Biochemist: Which surface does this 88-residue minibinder cover on its target, the D-aminoacyl-tRNA deacylase from Digenea? These are the sequences.

Target: MSSAKIVFQCCMSAKLLVEEGGSETTINKGLIAYVAFLKDCSDEVLHKIAETICTVRLISDSNDKLRSVIDSPCDLLIVPQFCLSGKLKGKCFQYHTAVPKVAAESLYSRLVKSCDTFLRSSATWLSKSCKLSYGTFGIRQILNIETNGPFTHVVEL

Starting binder: GRRRRRDYWHLRTDDDILDFIEDVLEDELDDHEVAESRLSYLYSFLDEEGRESLPDDVAEALEEGDDISSDQIQEGFDRIERAYRRRQ

Co-folded model of the target and the binder:
């Protein structure tokens, strides 16, 4: 049984807006990770999720070799995406495998912190002034992405 | 205000939950697949009190993704609405 579903997309840049003309956060070249937590997700799995996000080799370097966020190094944008927990039944989605909202908000906050801690353990990532940005849980935000792909991958952990 | 679309909005407050239920009961119970999807969606947002308000057979079906009858859907929405209204 999976504890999380993650979609990865590569980007040349991305921007999250709380509202048109309002506050925004941006990343440059990097990885976008859309995350949904499934029922039975535990704290132990959060470390594995954070490690996977930070170390998966999906970003092409100048030599066409695949690198991770931490090894490139590059920027990371984490986006909460509860809809990834949906299962199609007939023509509608059902969400019985989603973890309850209160638990999801706690897990999301701790995942972001775990990713931040993991990335900051790398002197290389720090020295290149890379960014970790994240979407706000429970709020509709506008996402703009510039990509030459987006080279989308899915993983269940 | 106007009725909000129910697609993919987070249900942050008790009023969000009650508004969601009202919209479903008003417009969508006649379409079984939609109503079942809406109850499944709502279930993911319930706190412990909300989940405990459900009949055991409905809660089990929602946890397992089993088929839910029209009567069970109606009862599910009614129980949740009653629980959340009581604590306002």
């Amino acid at each position: 049984m999976s504890s999380a579903k993650i979609v990865f997309q590569c980007c040349m840049s991305a921007k999250l807006l709380v509202e048109e003309g309002g506050s925004e956060t941006t990343i440059n070249k990097g990885l976008i990770a859309y995350v949904a937590f499934l029922k039975d997700c535990s704290d132990e799995v959060l470390h594995k999720i954070a490690e996977t996000i930070c170390t998966v080799r999906l970003i092409s370097d100048s030599n066409d070799k695949l690198r991770s966020v931490i090894d490139s190094p590059c920027d990371l944008l984490i986006v909460p995406q509860f809809c990834l927990s949906g299962k199609l039944k007939g023509k509608c989605f059902q969400y019985h495998t989603a973890v309850p909202k209160v638990a999801a908000e706690s897990l999301y906050s701790r995942l972001v912190k775990s990713c931040d801690t993991f990335l900051r353990s790398s002197a290389t990532w720090l020295s290149k002034s890379c960014k970790l940005s994240y979407g706000t849980f429970g709020i509709r935000q506008i996402l703009n992405i510039e990509t030459n792909g987006p080279f989308t991958h899915v993983v269940e952990l | 205000g106007r009725r909000r679309r129910r697609d993919y909005w987070h249900l942050r407050t008790d009023d969000d939950i009650l508004d969601f239920i009202e919209d479903v009961l008003e417009d969508e119970l006649d379409d079984h697949e939609v109503a079942e999807s809406r109850l499944s969606y709502l279930y993911s947002f319930l706190d412990e009190e909300g989940r405990e308000s459900l009949p055991d057979d409905v809660a089990e079906a929602l946890e397992e993704g089993d088929d839910i009858s029209s009567d069970q859907i109606q009862e599910g929405f009614d129980r949740i609405e009653r629980a959340y209204r009581r604590r306002q």

Structural biologist: Mainly a strand and loop running from K89 to K101 of the target, with F82 alongside. The binder's second helix lies along this stretch, its N-terminal loop reaches toward target G138, and its fourth helix meets target K39. All the structures and binding effects we discuss are inferred by computation, and none is measured.

Biochemist: What does E36D/R51E/D66N/D67P do to the starting binder?

Structural biologist: It is expected to hurt. Binder E36 and D67 originally form salt bridges with target K89, which D66 only grazes, and R51 rests on target P100. The mutant cannot be placed reliably, so disrupted charge pairing is only a possible cause. The starting sequence remains our working design.

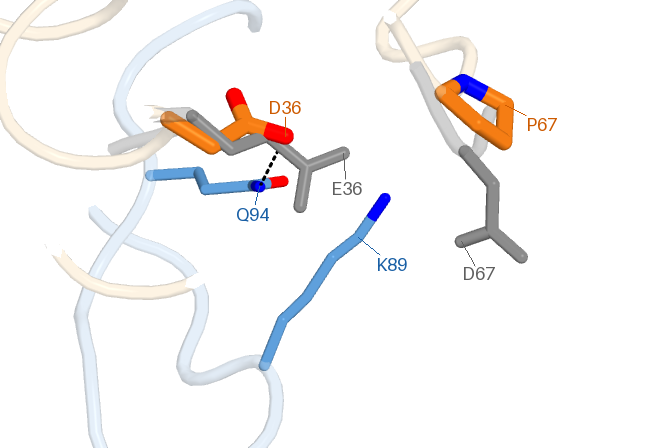
E36D and D67P near target K89 and Q94, with old side chains in gray, new ones in orange and target residues in blue. Only one of the repeated predictions is pictured each time, with dashes for its possible hydrogen bonds; only those that persist from model to model count as bonds in the text.

Biochemist: How about R6Y/S44V?

Structural biologist: That is expected to enhance affinity greatly, and it becomes the working design. In the second helix, V44 keeps serine's contact with target F82 and its backbone hydrogen bond to target K101, while adding contact with target A98. A small hydrophobic side chain plausibly suits this nonpolar patch. Position 6 has no consistent contact either way, though R6Y may still contribute.

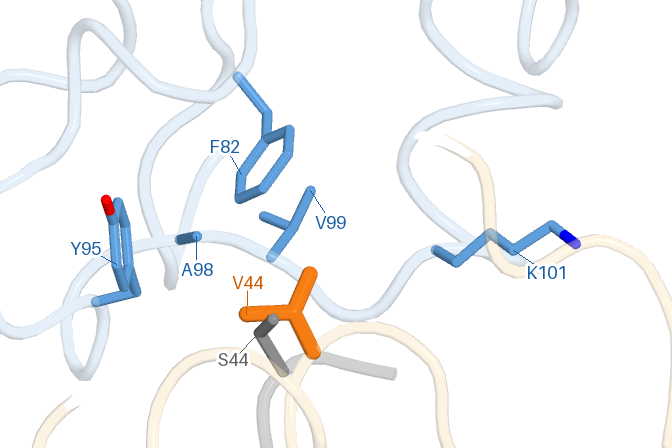
S44V among target F82, A98 and K101.

Biochemist: And adding F45Q/D67E?

Structural biologist: The pair is expected to reduce affinity. Binder F45 lies against target F82 and K101, whereas glutamine hardly reaches them. E67 preserves the salt bridge to target K89, so lost aromatic packing seems the likelier cause, despite some new contacts elsewhere.

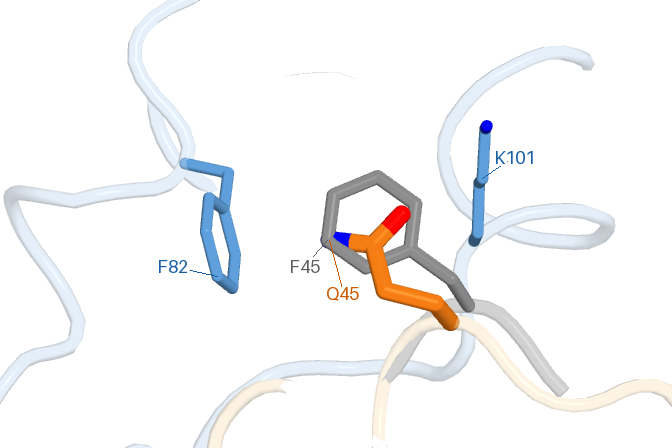
F45Q beside target F82 and K101.

Biochemist: What happens with R4A/E36D/S40W/R51I?

Structural biologist: This design is expected to hurt badly. Binder S40 normally sits against target Q94 and hydrogen-bonds to the backbone of target Y95, where tryptophan may be too bulky. But no dependable binding arrangement emerges, and the contacts of binder E36 and R51 are also at stake.

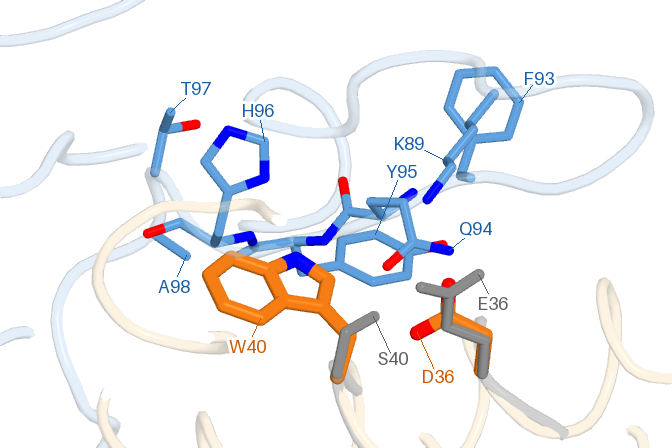
S40W and E36D near target K89, Q94 and Y95, with the variant overlaid on the earlier design's pose.

Biochemist: Where does L11E/V44W lead?

Structural biologist: It is expected to reduce affinity sharply. W44 adds contacts with target V99 and P100, but neighboring binder F45 loses its packing on target F82. Position 11 also switches its backbone hydrogen bond from target K101 to G138. The large ring may crowd its neighbor, and extra contacts need not mean a better fit.

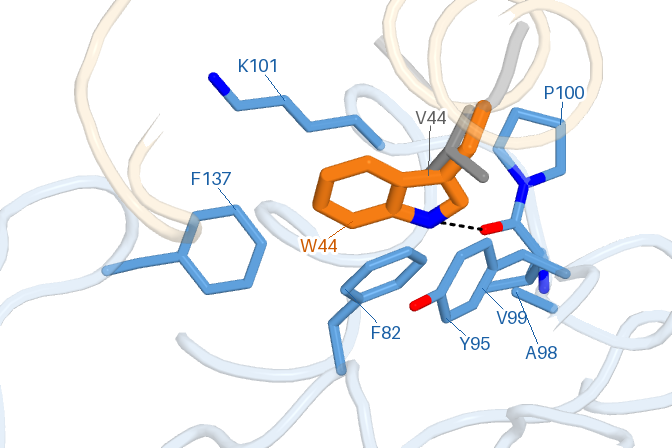
V44W with target F82, A98, V99, P100 and K101.

Biochemist: What is the prediction for S40N/R51E?

Structural biologist: It is expected to hurt severely. It replaces both the serine that bonds to target Y95 and the arginine lying on target P100. The resulting complex is too uncertain to show which matters more.

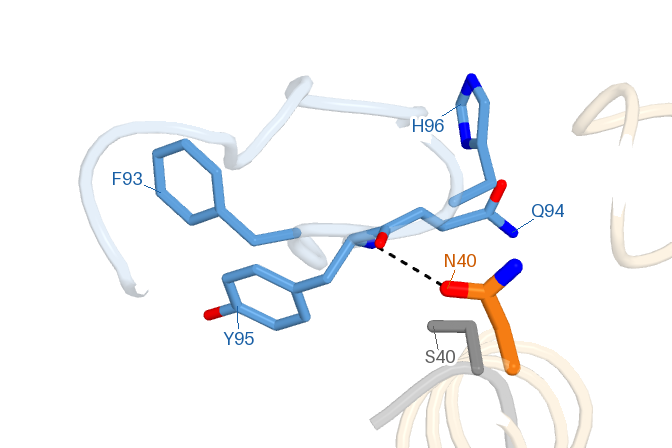
S40N alongside target F93, Q94, Y95 and H96.

Biochemist: And for R12Y/S37L?

Structural biologist: These mutations are expected to reduce affinity greatly. In the working design, R12 touches target G138 and I139, while S37 touches target C92 and hydrogen-bonds to the backbone of target F93. Leucine has no hydroxyl to offer that strand, although without a trustworthy model of the complex this explanation stays tentative.

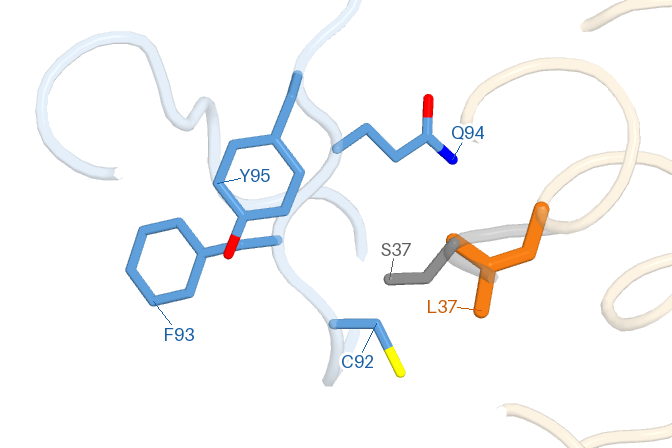
S37L next to target C92, F93 and Q94.

Biochemist: How does D7F/R51M fare?

Structural biologist: It is expected to hurt a great deal. Binder D7 gives up a salt bridge with target R140, and position 51 no longer rests on target P100. Neither replacement finds a lasting partner, so the added hydrophobic surface apparently brings nothing in return.

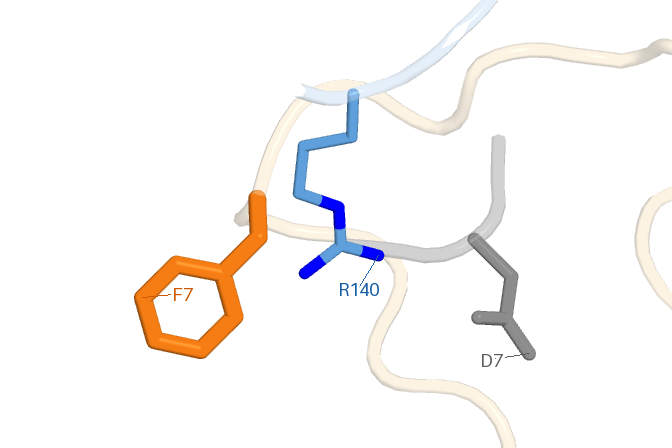
D7F and target R140, with the old binder overlaid on the new pose.

Biochemist: What about H10F/E36Y?

Structural biologist: This pair is expected to help, and both mutations enter the working design. Where histidine only skims the target, F10 packs against target K101, F137 and G138. Y36 forfeits the salt bridge to target K89 but lies against H96 as well as Q94. Elsewhere, binder D67 also loses K89, while binder E33, L62 and E63 gain interactions with target C92, H96 and K39, respectively. Broader packing may outweigh the lost charge pairs, though neither mutation can be credited alone.

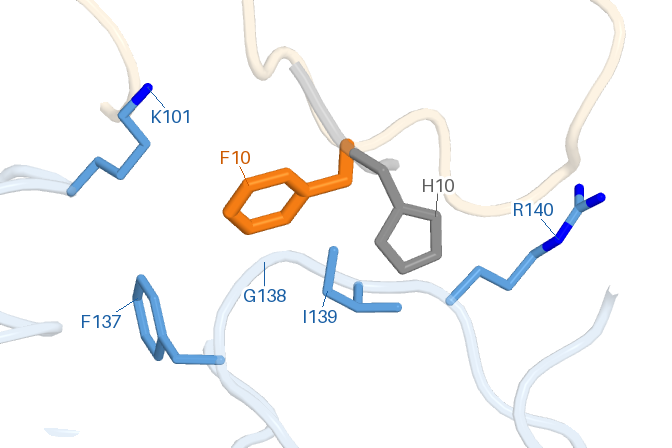
H10F near target K101, F137 and G138.

Biochemist: From there, what does S40V/Y41M do?

Structural biologist: It is expected to reduce affinity markedly. V40 touches target Q94, Y95 and H96 but cannot make serine's hydrogen bond to the Y95 backbone. M41 keeps tyrosine's contact with target Y95 and loses the one with F82. Either loss could matter.

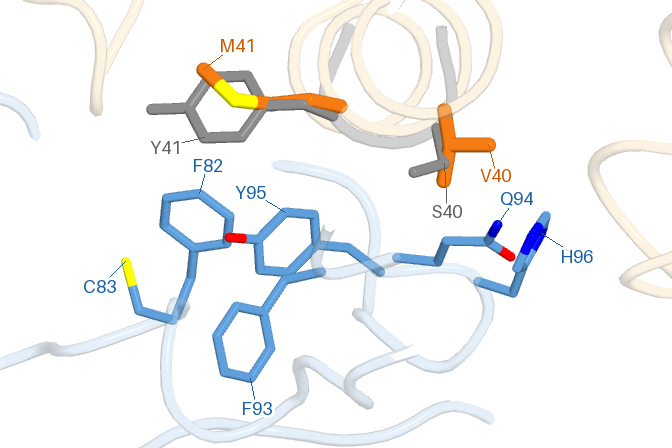
S40V and Y41M facing target F82, Q94, Y95 and H96.

Biochemist: Suppose the mutations are R12P/L62F.

Structural biologist: They are expected to hurt considerably. Position 62 exchanges a backbone hydrogen bond to target H96 for packing against it. Position 12 makes little contact either way, but nearby binder F10 shifts from target K101 and F137 toward I139, and binder L11 loses its bond to K101. Proline's restricted backbone may be reshaping that loop.

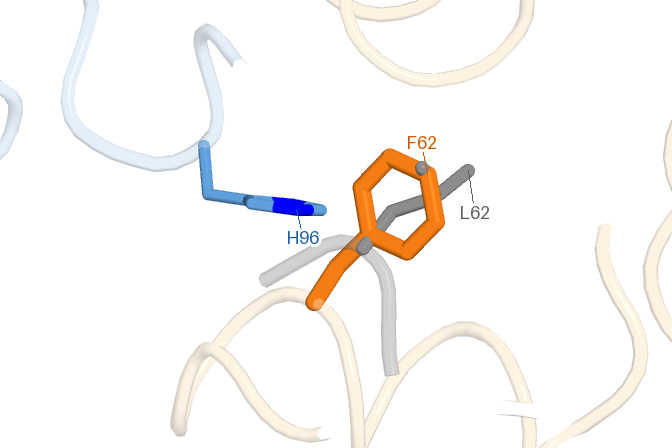
L62F beside target H96.

Biochemist: And R12N/E63F?

Structural biologist: Affinity is expected to stay about the same, so the working design is unchanged. N12 hydrogen-bonds to target K101 and the G138 backbone, while binder F10 and L11 let go of K101. F63 keeps the backbone bond to target K39 and replaces the salt bridge with packing. The gains and losses may cancel.

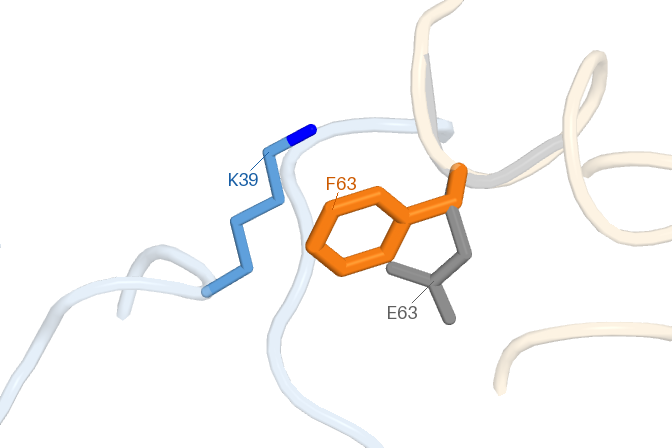
E63F next to target K39.

Biochemist: What comes of Y36Q/S40Q?

Structural biologist: That design is expected to hurt substantially. Q36 merely brushes target Q94, losing the ring's packing on Q94 and H96, and Q40 lacks the hydrogen bond to target Y95. Binder L62 also loses its bond to H96. Binder D67 regains its salt bridge with target K89, which apparently does not compensate.

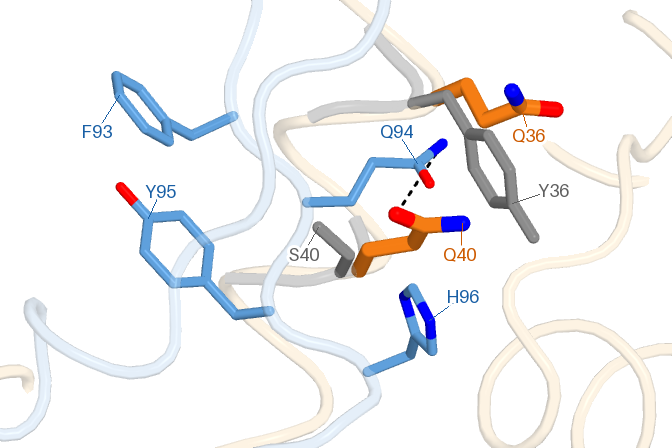
S40Q and Y36Q along target Q94, Y95 and H96.

Biochemist: How does E33L/E63I compare?

Structural biologist: It is expected to reduce affinity steeply. Binder E33 hydrogen-bonds to the backbone of target K91 and sits against C92, whereas leucine makes only glancing contact. I63 retains the backbone bond to target K39 without the salt bridge, and binder R51 leaves target P100. Since the design containing F63 tolerates losing that bridge, I suspect position 33 more.

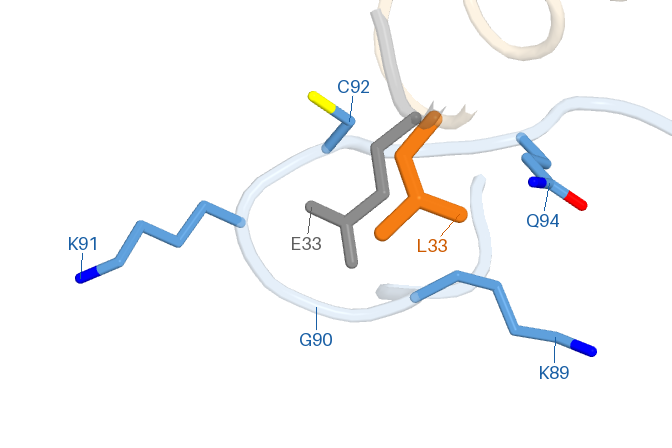
E33L near target K89, K91 and C92.

Biochemist: What of Y6R/I21L/S40N/V44L?

Structural biologist: The set is expected to hurt greatly, and the contacts do not explain why. N40 keeps the bond to target Y95 and adds one to H96, while L44 keeps valine's contacts and adds target Y95. Neither R6 nor L21 in the binder engages the target consistently.

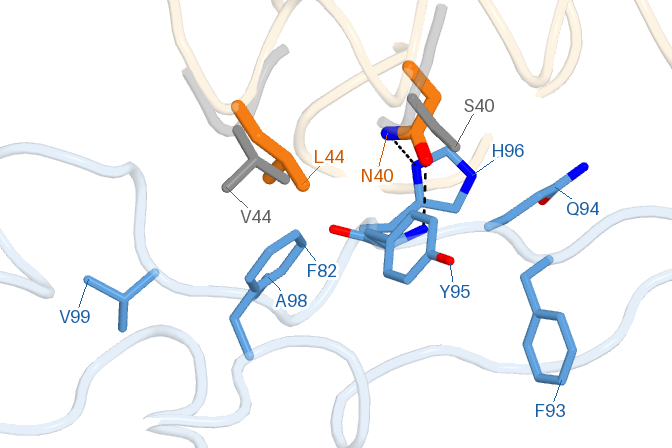
V44L and S40N among target F82, Y95, H96 and A98.

Biochemist: And Y6M/G65Q?

Structural biologist: Together they are expected to reduce affinity by a wide margin. Both are binder loop positions with only faint contacts, Y6 with target R140 and G65 with target K89 and H96. Glycine may permit a backbone turn that glutamine resists, but the mutant's placement is too uncertain to tell.

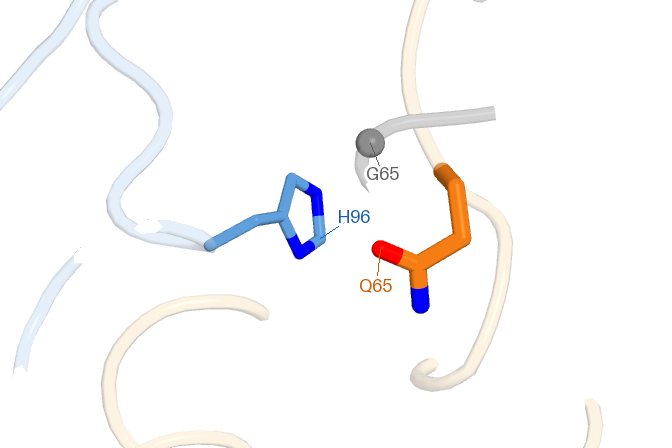
G65Q near target H96.

Biochemist: What is the effect of E33D/E63R?

Structural biologist: It is expected to hurt. D33 keeps the charge but loses the bond to target K91 and most contact with C92, suggesting that reach matters here. R63 keeps its backbone bond to target K39 but cannot form a salt bridge with another positive residue. Binder R51 again comes away from target P100.

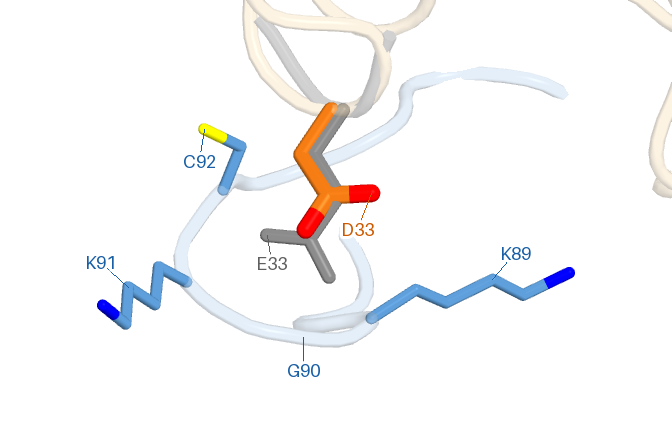
E33D beside target K91 and C92.

Biochemist: How about G1S/W9G/Y41M/I68L?

Structural biologist: This combination is expected to enhance affinity, and it becomes the working design. M41 here preserves tyrosine's contacts with both target F82 and Y95, unlike in S40V/Y41M. G9 lightly touches target F82, where tryptophan has no stable contact, and binder F10 moves from target K101, F137 and G138 onto I139 and R140. Glycine may let the loop resettle. Binder S1 and L68 make no persistent contact, but no single mutation can be given the credit.

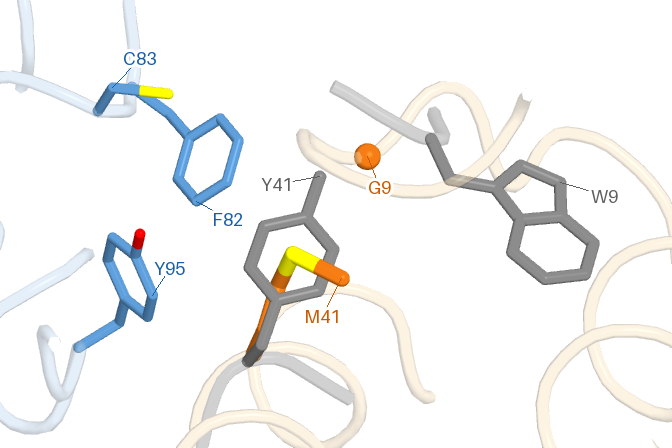
Y41M and W9G with target F82, C83 and Y95.

Biochemist: Which design is best overall?

Structural biologist: That one, which carries G1S/R6Y/W9G/H10F/E36Y/Y41M/S44V/I68L. Together these mutations are expected to enhance affinity greatly over the start, and the interface is predicted with confidence.

Final binder: SRRRRYDYGFLRTDDDILDFIEDVLEDELDDHEVAYSRLSMLYVFLDEEGRESLPDDVAEALEEGDDLSSDQIQEGFDRIERAYRRRQ

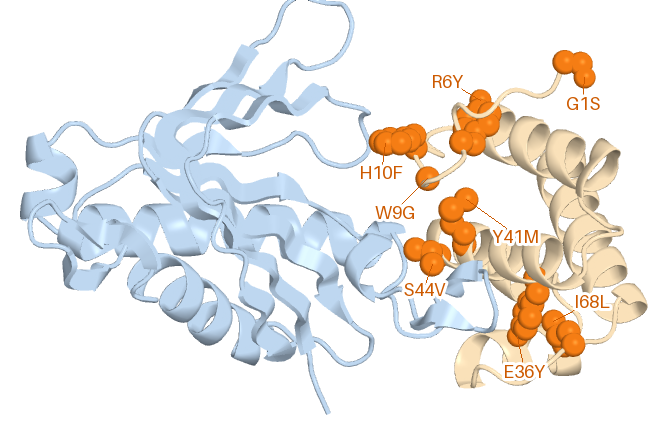
The whole final complex, with the target in pale blue, the binder in pale orange and side chains that differ from the start as orange spheres.

Biochemist: So what does this target want from a binder?

Structural biologist: The predictions favor a second helix that hydrogen-bonds to the target's backbone, using glutamate at binder position 33 and small serines at 37 and 40 to reach target K91, F93 and Y95. Around those bonds they favor packing: tyrosine at 36 against target Q94 and H96, methionine or tyrosine at 41 and phenylalanine at 45 against target F82, and a compact valine at 44 by target A98. At the edges, they favor phenylalanine at binder position 10 against the target loop around I139, arginine at 51 on target P100, and backbone bonds from 62 and 63 to target H96 and K39.

The predictions argue against replacing binder S40 or R51, enlarging V44, shortening E33, making F45 polar or putting proline at 12. Every design changes several residues at once, so each of these preferences is an inference from combinations.